Nanobody mutations against a Pseudomonas PepSY domain-containing protein

The binder, a nanobody, covers a surface made up of the target's N-terminal residues, an adjoining helix and a stretch of strand where acidic and hydrophobic side chains mingle. Every structure and binding effect here is computed, not measured.

Target sequence: MIEVKDAVKVAKAAANDFLGQEMALNDLMLEEVELDPDNNTWAITLGFNVPNPNKLQRIGAALSGEIFSRKYKTFIIDAQTGEFRSMKIREI

Starting nanobody: QVQLQESGGGLVQPGGSLRLSCAASGSVSGVFLYGWYRQPPGKQREWVATITRSDRTNYADSVKGRFAISRDNAKNTVYLQMNDLKPEDTAVYYCNALVRGGDSWGQGTQVTVSS

Modelled complex:
Amino acid sequence: MIEVKDAVKVAKAAANDFLGQEMALNDLMLEEVELDPDNNTWAITLGFNVPNPNKLQRIGAALSGEIFSRKYKTFIIDAQTGEFRSMKIREI
Amino acid sequence: QVQLQESGGGLVQPGGSLRLSCAASGSVSGVFLYGWYRQPPGKQREWVATITRSDRTNYADSVKGRFAISRDNAKNTVYLQMNDLKPEDTAVYYCNALVRGGDSWGQGTQVTVSS
């Protein structure tokens, strides 16, 4: 059985391993935590900033400060073993 | 940003019960979950119990069935009900709050289980 801080550590490592190679994970922060006792898993939601894909916003970014978008990913961690099980798009 | 104050510790005989309280103040709306940790004499701090925003609970194997974590959101207070206490439960007990930027700790309250 692992504690929540172990699950958060595993989730951050998974974020860096699977996402950090393809994009900069700016401002990687814990955004949500939940325990699923039926499946014995931690659901760890991390948030991070990515560059906004609209290039016209780069021209206006000094006025609005919206050159980044906030993305969220939820990591499912086994609450007994601490194993990373899956990463989900936060759609709901 | 979150301040935590534990209370309710003391001296108790084996088999006895104690209820710890943790009063939270400050930016409490930002707390993801609360936990209890303990540090036995001469040992490292260890996890005891966790309660989430949706009142889901999880326990270390050594205390499961004897301890119960709960909270009162109106009072911003977290509780640890400790039953069937054993000498190995002797420790300083710490309240912990997990927030976006890390965690906050209380100062601790001593629990001593001794015949």
């Amino acid at each position: 059985m692992i504690e929540v801080k172990d699950a958060v550590k595993v989730a951050k490592a998974a974020a860096n391993d699977f996402l950090g190679q393809e994009m900069a994970l700016n401002d990687l922060m814990l955004e949500e935590v939940e325990l699923d006792p039926d499946n014995n898993t931690w659901a760890i939601t991390l948030g991070f900033n990515v560059p906004n894909p609209n290039k016209l916003q780069r021209i206006g970014a000094a006025l609005s400060g919206e050159i980044f978008s906030r993305k969220y990913k939820t990591f499912i961690i086994d609450a007994q073993t601490g194993e990373f099980r899956s990463m989900k798009i936060r759609e709901i | 940003q979150v301040q935590l104050q534990e209370s309710g510790g003391g001296l108790v005989q084996p088999g006895g019960s104690l209820r710890l309280s943790c009063a939270a103040s400050g930016s409490v709306s930002g707390v993801f979950l609360y936990g209890w940790y303990r540090q036995p004499p001469g040992k490292q701090r260890e996890w005891v119990a966790t309660i989430t925003r949706s009142d889901r609970t999880n326990y270390a194997d050594s205390v499961k069935g004897r301890f119960a974590i709960s909270r009162d959101n109106a009072k911003n207070t977290v509780y640890l009900q400790m039953n069937d206490l054993k000498p190995e439960d002797t420790a300083v007990y710490y309240c912990n709050a997990l927030v976006r930027g890390g965690d906050s700790w209380g100062q601790g309250t001593q629990v001593t289980v001794s015949s």

Numbering is sequential along each chain, not by an antibody scheme. Mutations are always in the binder, and each mutant is made from and compared with the template, the best design so far.

1. Problem: What does L33M, in CDR1, do to predicted recognition of the target? Solution: Recognition suffers. Binder L33 packs against target V4, V33 and W42, whereas the mutant cannot be placed reliably. Methionine's longer, flexible chain may fit this hydrophobic patch less well.

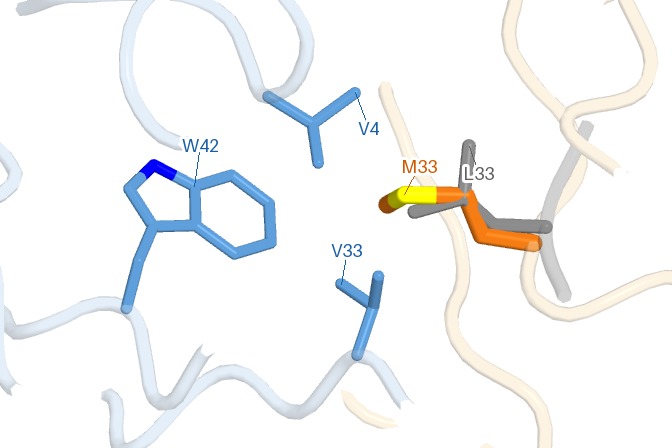
L33M beside target V4, V33 and W42, with the old side chain gray, the new one orange and target residues blue. Dashes in these pictures mark polar contacts in a single prediction; the text goes by what most predictions agree on, which may be fewer bonds.

2. Problem: How is predicted binding affected by N58F, in CDR2? Solution: Very negatively. The asparagine rests against target L35, and with phenylalanine no dependable binding mode emerges. The ring may be too bulky here.

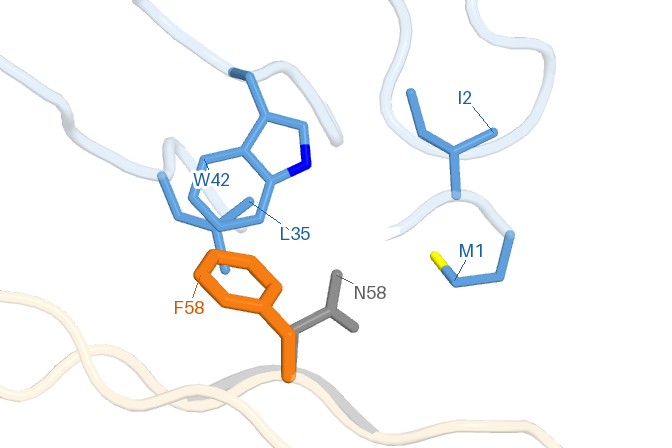
N58F laid onto the template's pose, near target M1, L35 and W42.

3. Problem: Does R100I, in CDR3, enhance predicted affinity over the template? Solution: No, it greatly diminishes it. Binder R100 lies against target M29 and forms a salt bridge with target E31, despite the positive target R70 nearby. The mutant's placement is uncertain, plausibly because isoleucine cannot pair with glutamate.

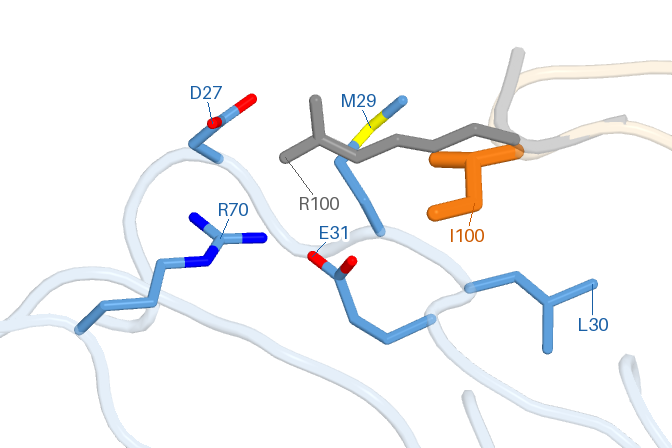
R100I superimposed on the template's pose, near target M29, E31 and R70.

4. Problem: What effect does R100L have on modelled recognition? Solution: Recognition suffers badly, again without a trustworthy pose. Leucine branches differently from isoleucine but is equally uncharged, which points to the missing bridge with target E31.

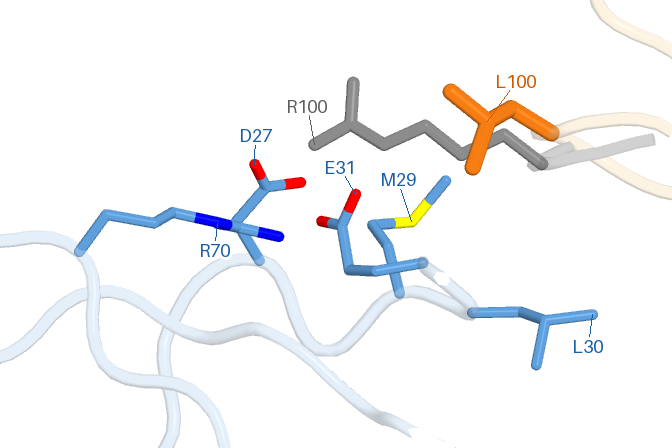
R100L laid onto the template's pose, near target M29, E31 and R70.

5. Problem: How does computed binding respond to R100Y? Solution: Very negatively, and the pose is again unresolved. Tyrosine offers reach and a hydroxyl but no positive charge. Arginine's attraction to target E31 apparently outweighs any repulsion from target R70.

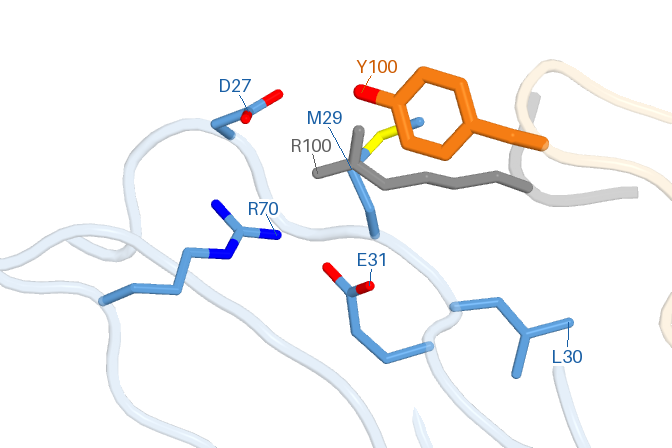
R100Y overlaid on the template's pose, near target M29, E31 and R70.

6. Problem: Is the CDR3 mutant D103E expected to show enhanced affinity? Solution: Yes, enhanced. Glutamate keeps aspartate's salt bridge with target K5 and also packs against that lysine, probably thanks to its extra methylene. This mutant becomes the template.

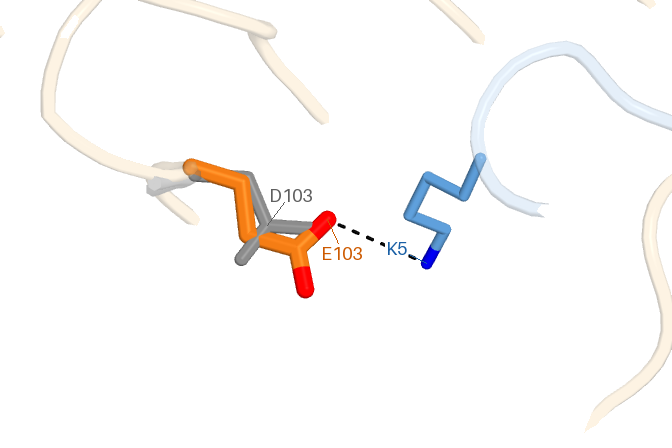
D103E beside target K5.

7. Problem: How do L33Y and L98F together affect predicted recognition? Solution: Recognition suffers greatly. Binder position 33 keeps target V4 and V33 but loses W42, while position 98, in CDR3, keeps target L30 but loses V4. Elsewhere, binder F32 leaves target V33, and binder Y37 and E103 stop packing against target K5. The rings may hold the surfaces apart, though neither can be blamed alone.

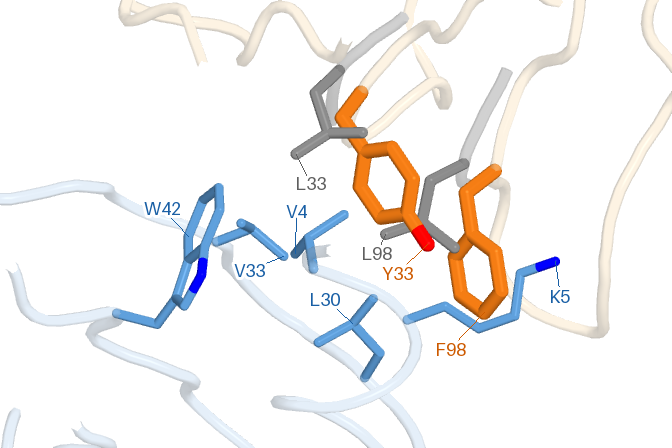
L33Y and L98F with target V4, K5, L30, V33 and W42.

8. Problem: How is modelled binding affected by N58R? Solution: Very negatively. In the current template, the asparagine touches target M1 and L35, while the mutant finds no convincing pose. Like phenylalanine, arginine may be too large, and its charge is a poor match for these nonpolar neighbours.

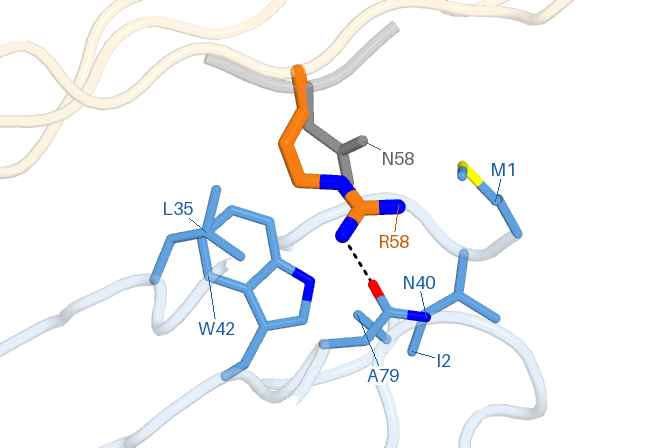
N58R near target M1, L35 and W42.

9. Problem: Does L33F give higher predicted affinity than the template? Solution: No, lower. The ring keeps target V4 and V33 but trades W42 for K5. Binder T50 gains packing on target V4 and binder N96 a hydrogen bond to target K5, yet binder L98 loses target V4. A larger residue seems to displace more useful contacts than those it brings.

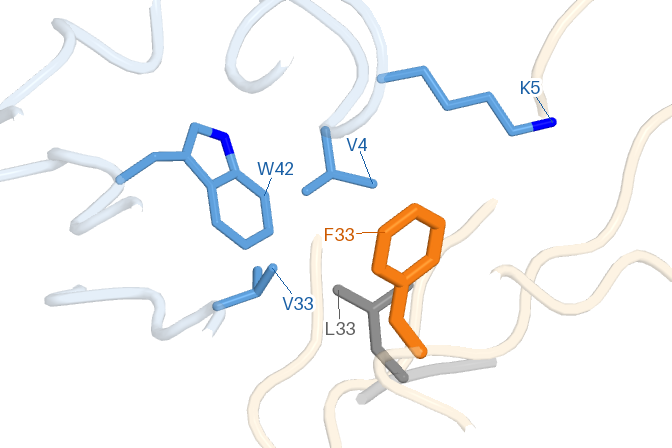
L33F among target V4, K5, V33 and W42.

10. Problem: What happens to computed recognition with L33Y, R100N and G101R? Solution: It suffers greatly. Of leucine's three partners, binder Y33 retains only target V4, which binder L98 loses. Binder N100 still meets target M29 but has no bridge to E31. Position 101, whose glycine grazes target M29, makes no lasting contact as arginine, so moving the charge along apparently does not replace the bridge. Binder N58 gains target W42, and the individual effects cannot be separated.

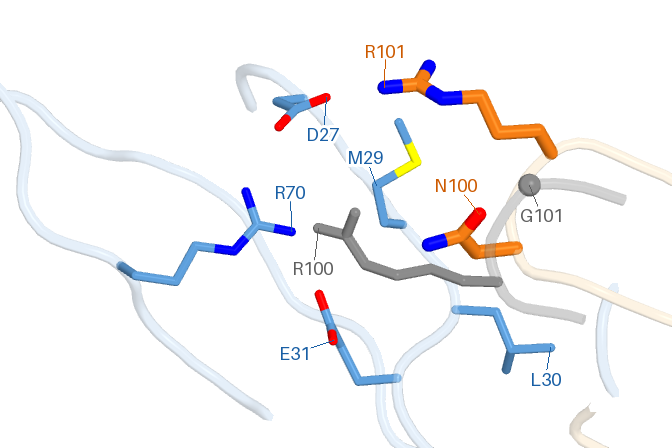
R100N and G101R near target M29, E31 and R70.

11. Problem: How is predicted binding affected by R56L, T57G and L98F? Solution: Very negatively. In CDR2, R56 hydrogen-bonds to the backbone of target L35 and packs against L35 and P37, while binder T57 only brushes target L35. Binder L98 sits on target V4 and L30. The mutant has no reliable pose, so a lost hydrogen bond, a looser loop and crowding by the ring all remain possible causes.

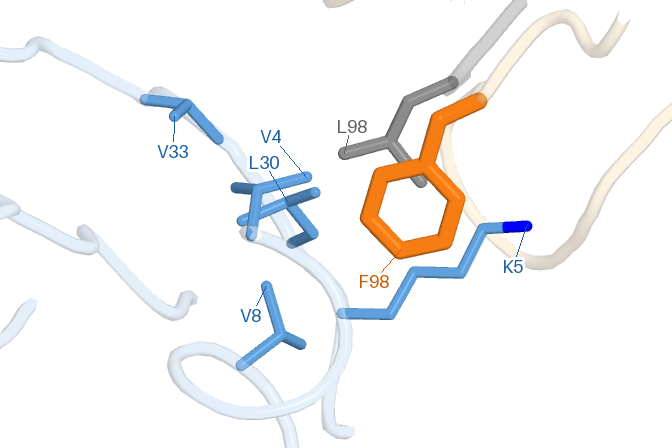
L98F near target V4, L30 and V33.

12. Problem: Does S54R, in CDR2, enhance modelled affinity? Solution: Yes, and it joins the template. Binder S54 hydrogen-bonds to target E34 in the starting design, but here neither serine nor arginine contacts the target consistently, and binder N58 loses target M1. The contacts do not explain the gain, though longer-range attraction to the acidic strand is conceivable.

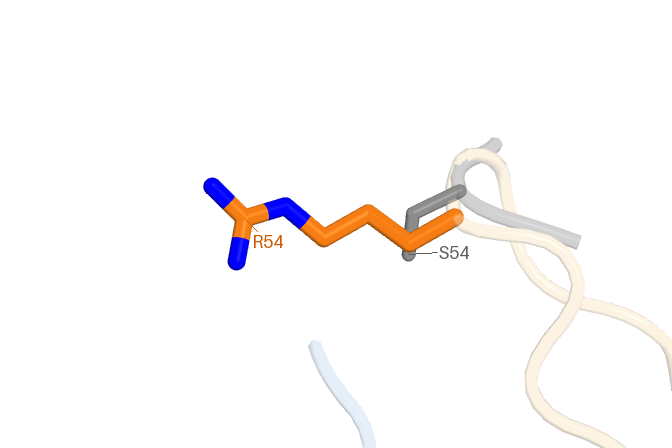
S54R, with no target residue close enough to draw.

13. Problem: What effect do F32L, N58L and V99L have on predicted recognition? Solution: Recognition improves, and all three are carried forward. Binder L58 adds target M1 and W42 to L35, suggesting that a medium-sized hydrophobe suits this patch. In CDR1, position 32 keeps target L30 and E31 but releases E32 and V33, while position 99 goes from no steady contact to brushing target L30. Binder T52 gains target L35, and the backbone of binder R54 hydrogen-bonds to target E34. Binder Y37 and R100 lose packing on target K5 and M29, respectively. The credit belongs to the combination.

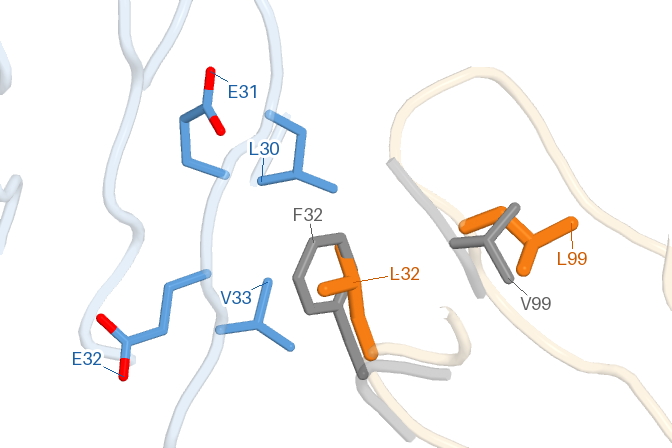
F32L and V99L beside target L30, E31, E32 and V33.

14. Problem: How does computed binding respond to L33Y with L58N? Solution: Very negatively. Position 33 loses target W42, and position 58 loses target M1. Binder W47, T52 and L98 also let go of target M1, L35 and V4, respectively. Both mutations may contribute, and every mutant with a ring at 33 has lost the contact between binder position 98 and target V4.

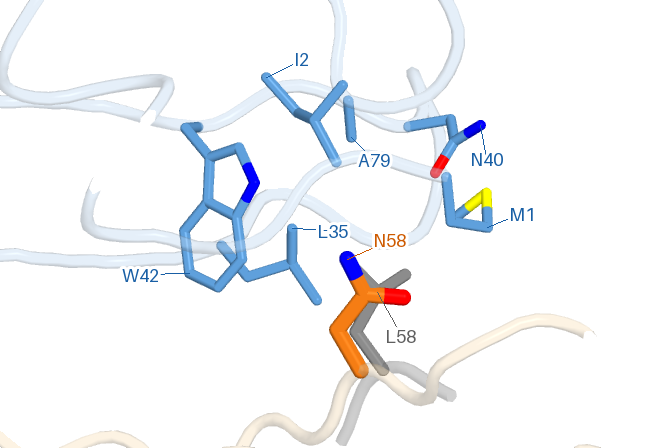
L58N near target M1, L35 and W42.

15. Problem: Does G30S, in CDR1, raise predicted affinity? Solution: No, affinity is comparable, and the template stands. Neither residue holds a contact with the target. Binder R100 is no longer close to target R70, with no evident benefit.

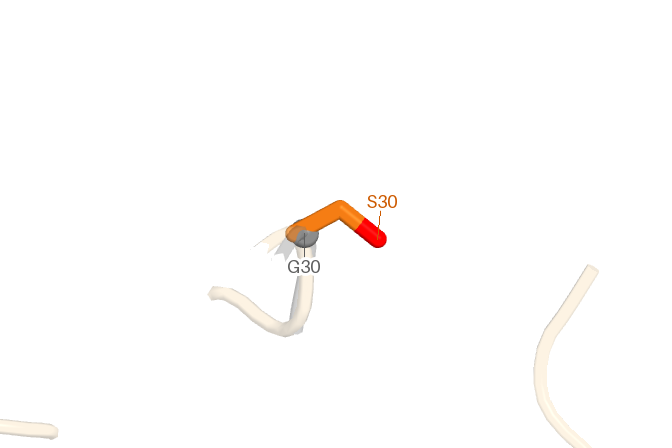
G30S, with no target residue near enough to show.

16. Problem: What does L98P do to modelled recognition? Solution: Recognition suffers severely. Leucine spans target V4 and L30, whereas the proline mutant cannot be positioned with confidence. Proline is shorter and lacks a backbone NH, so it may both weaken packing and distort the base of CDR3.

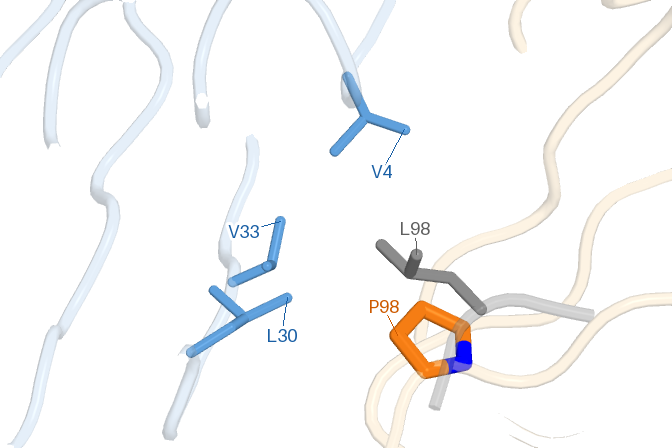
L98P near target V4, L30 and V33.

17. Problem: How is predicted binding affected by Y59S, in CDR2? Solution: It isn't, really, so the template keeps tyrosine. Both residues merely graze target M1, suggesting that the ring contributes little to the interface.

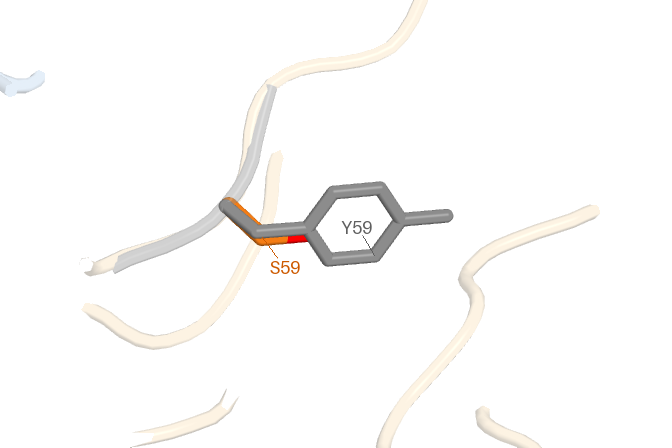
Y59S, with no target residue within drawing range.

18. Problem: Are L33S and R56N together expected to enhance affinity? Solution: Yes, and this mutant becomes the template. Binder N56 preserves arginine's hydrogen bond to the target L35 backbone and its packing on L35 and P37, and adds a hydrogen bond to target E34. Binder S33 gives up target W42 and only skims V4 and V33, while binder Y37 regains target K5. Leucine's packing thus seems dispensable here, although neither mutation is tested alone.

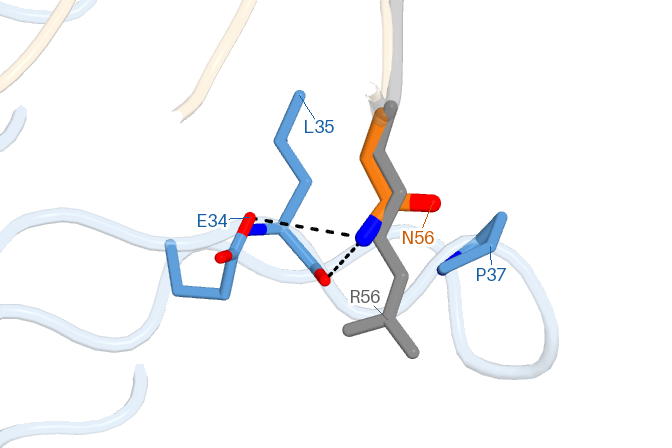
R56N beside target E34, L35 and P37.

19. Problem: What is the effect of T52N, L58V and L98I on predicted recognition? Solution: Recognition suffers greatly, and no credible pose remains. Binder T52 hydrogen-bonds to target E34 and packs against E34 and L35, binder L58 covers target M1, L35 and W42, and binder L98 meets target V4 and L30. Even modest changes of shape may spoil these fits, but no single culprit can be identified.

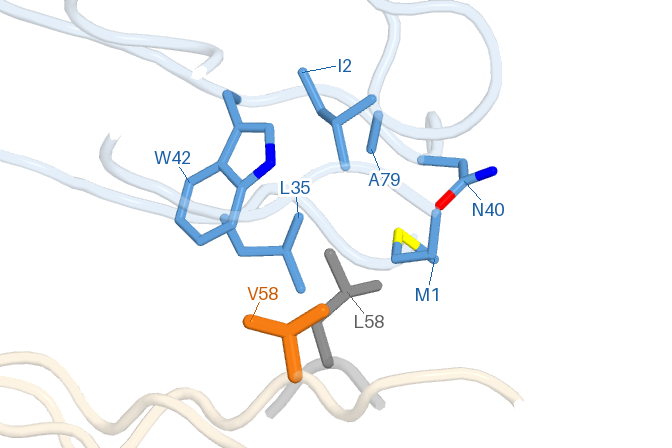
L58V near target M1, L35 and W42.

The best design overall is mutant 18, carrying F32L, L33S, S54R, R56N, N58L, V99L and D103E. It is predicted to bind far better than the starting nanobody, with a confidently modelled interface.

Final sequence: QVQLQESGGGLVQPGGSLRLSCAASGSVSGVLSYGWYRQPPGKQREWVATITRRDNTLYADSVKGRFAISRDNAKNTVYLQMNDLKPEDTAVYYCNALLRGGESWGQGTQVTVSS

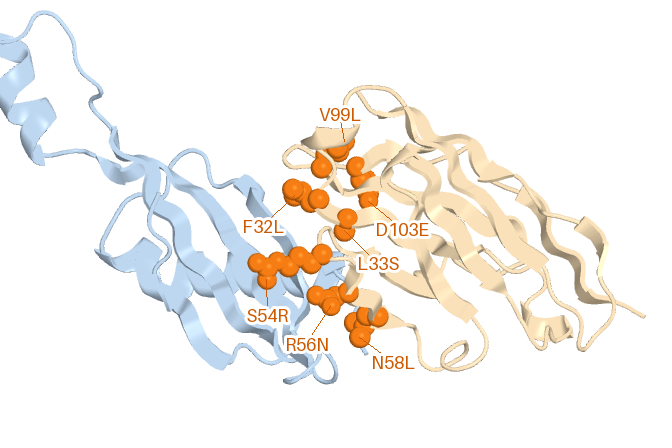
The final complex, with the target pale blue, the binder pale orange and side chains that differ from the start as orange spheres.

For this target, the predictions favor two salt bridges from CDR3: binder R100 to target E31, and binder E103, in preference to aspartate, to target K5. They favor compact polar residues, binder T52 and N56, along target E34 and L35, with arginine at binder position 54 for less certain reasons. Leucines supply the packing, with binder L58 on target M1, L35 and W42, binder L98 on target V4 and L30, and binder L32 on target L30 and E31. The framework aromatics Y37 and W47, never mutated, cover the target's N-terminal residues, with binder Y37 hydrogen-bonding to target E3.

On the binder, serine is acceptable at 33, at least alongside N56, and at 30 and 59. The predictions argue against methionine or aromatic rings at 33, phenylalanine or arginine at 58, proline at 98 and uncharged replacements at 100.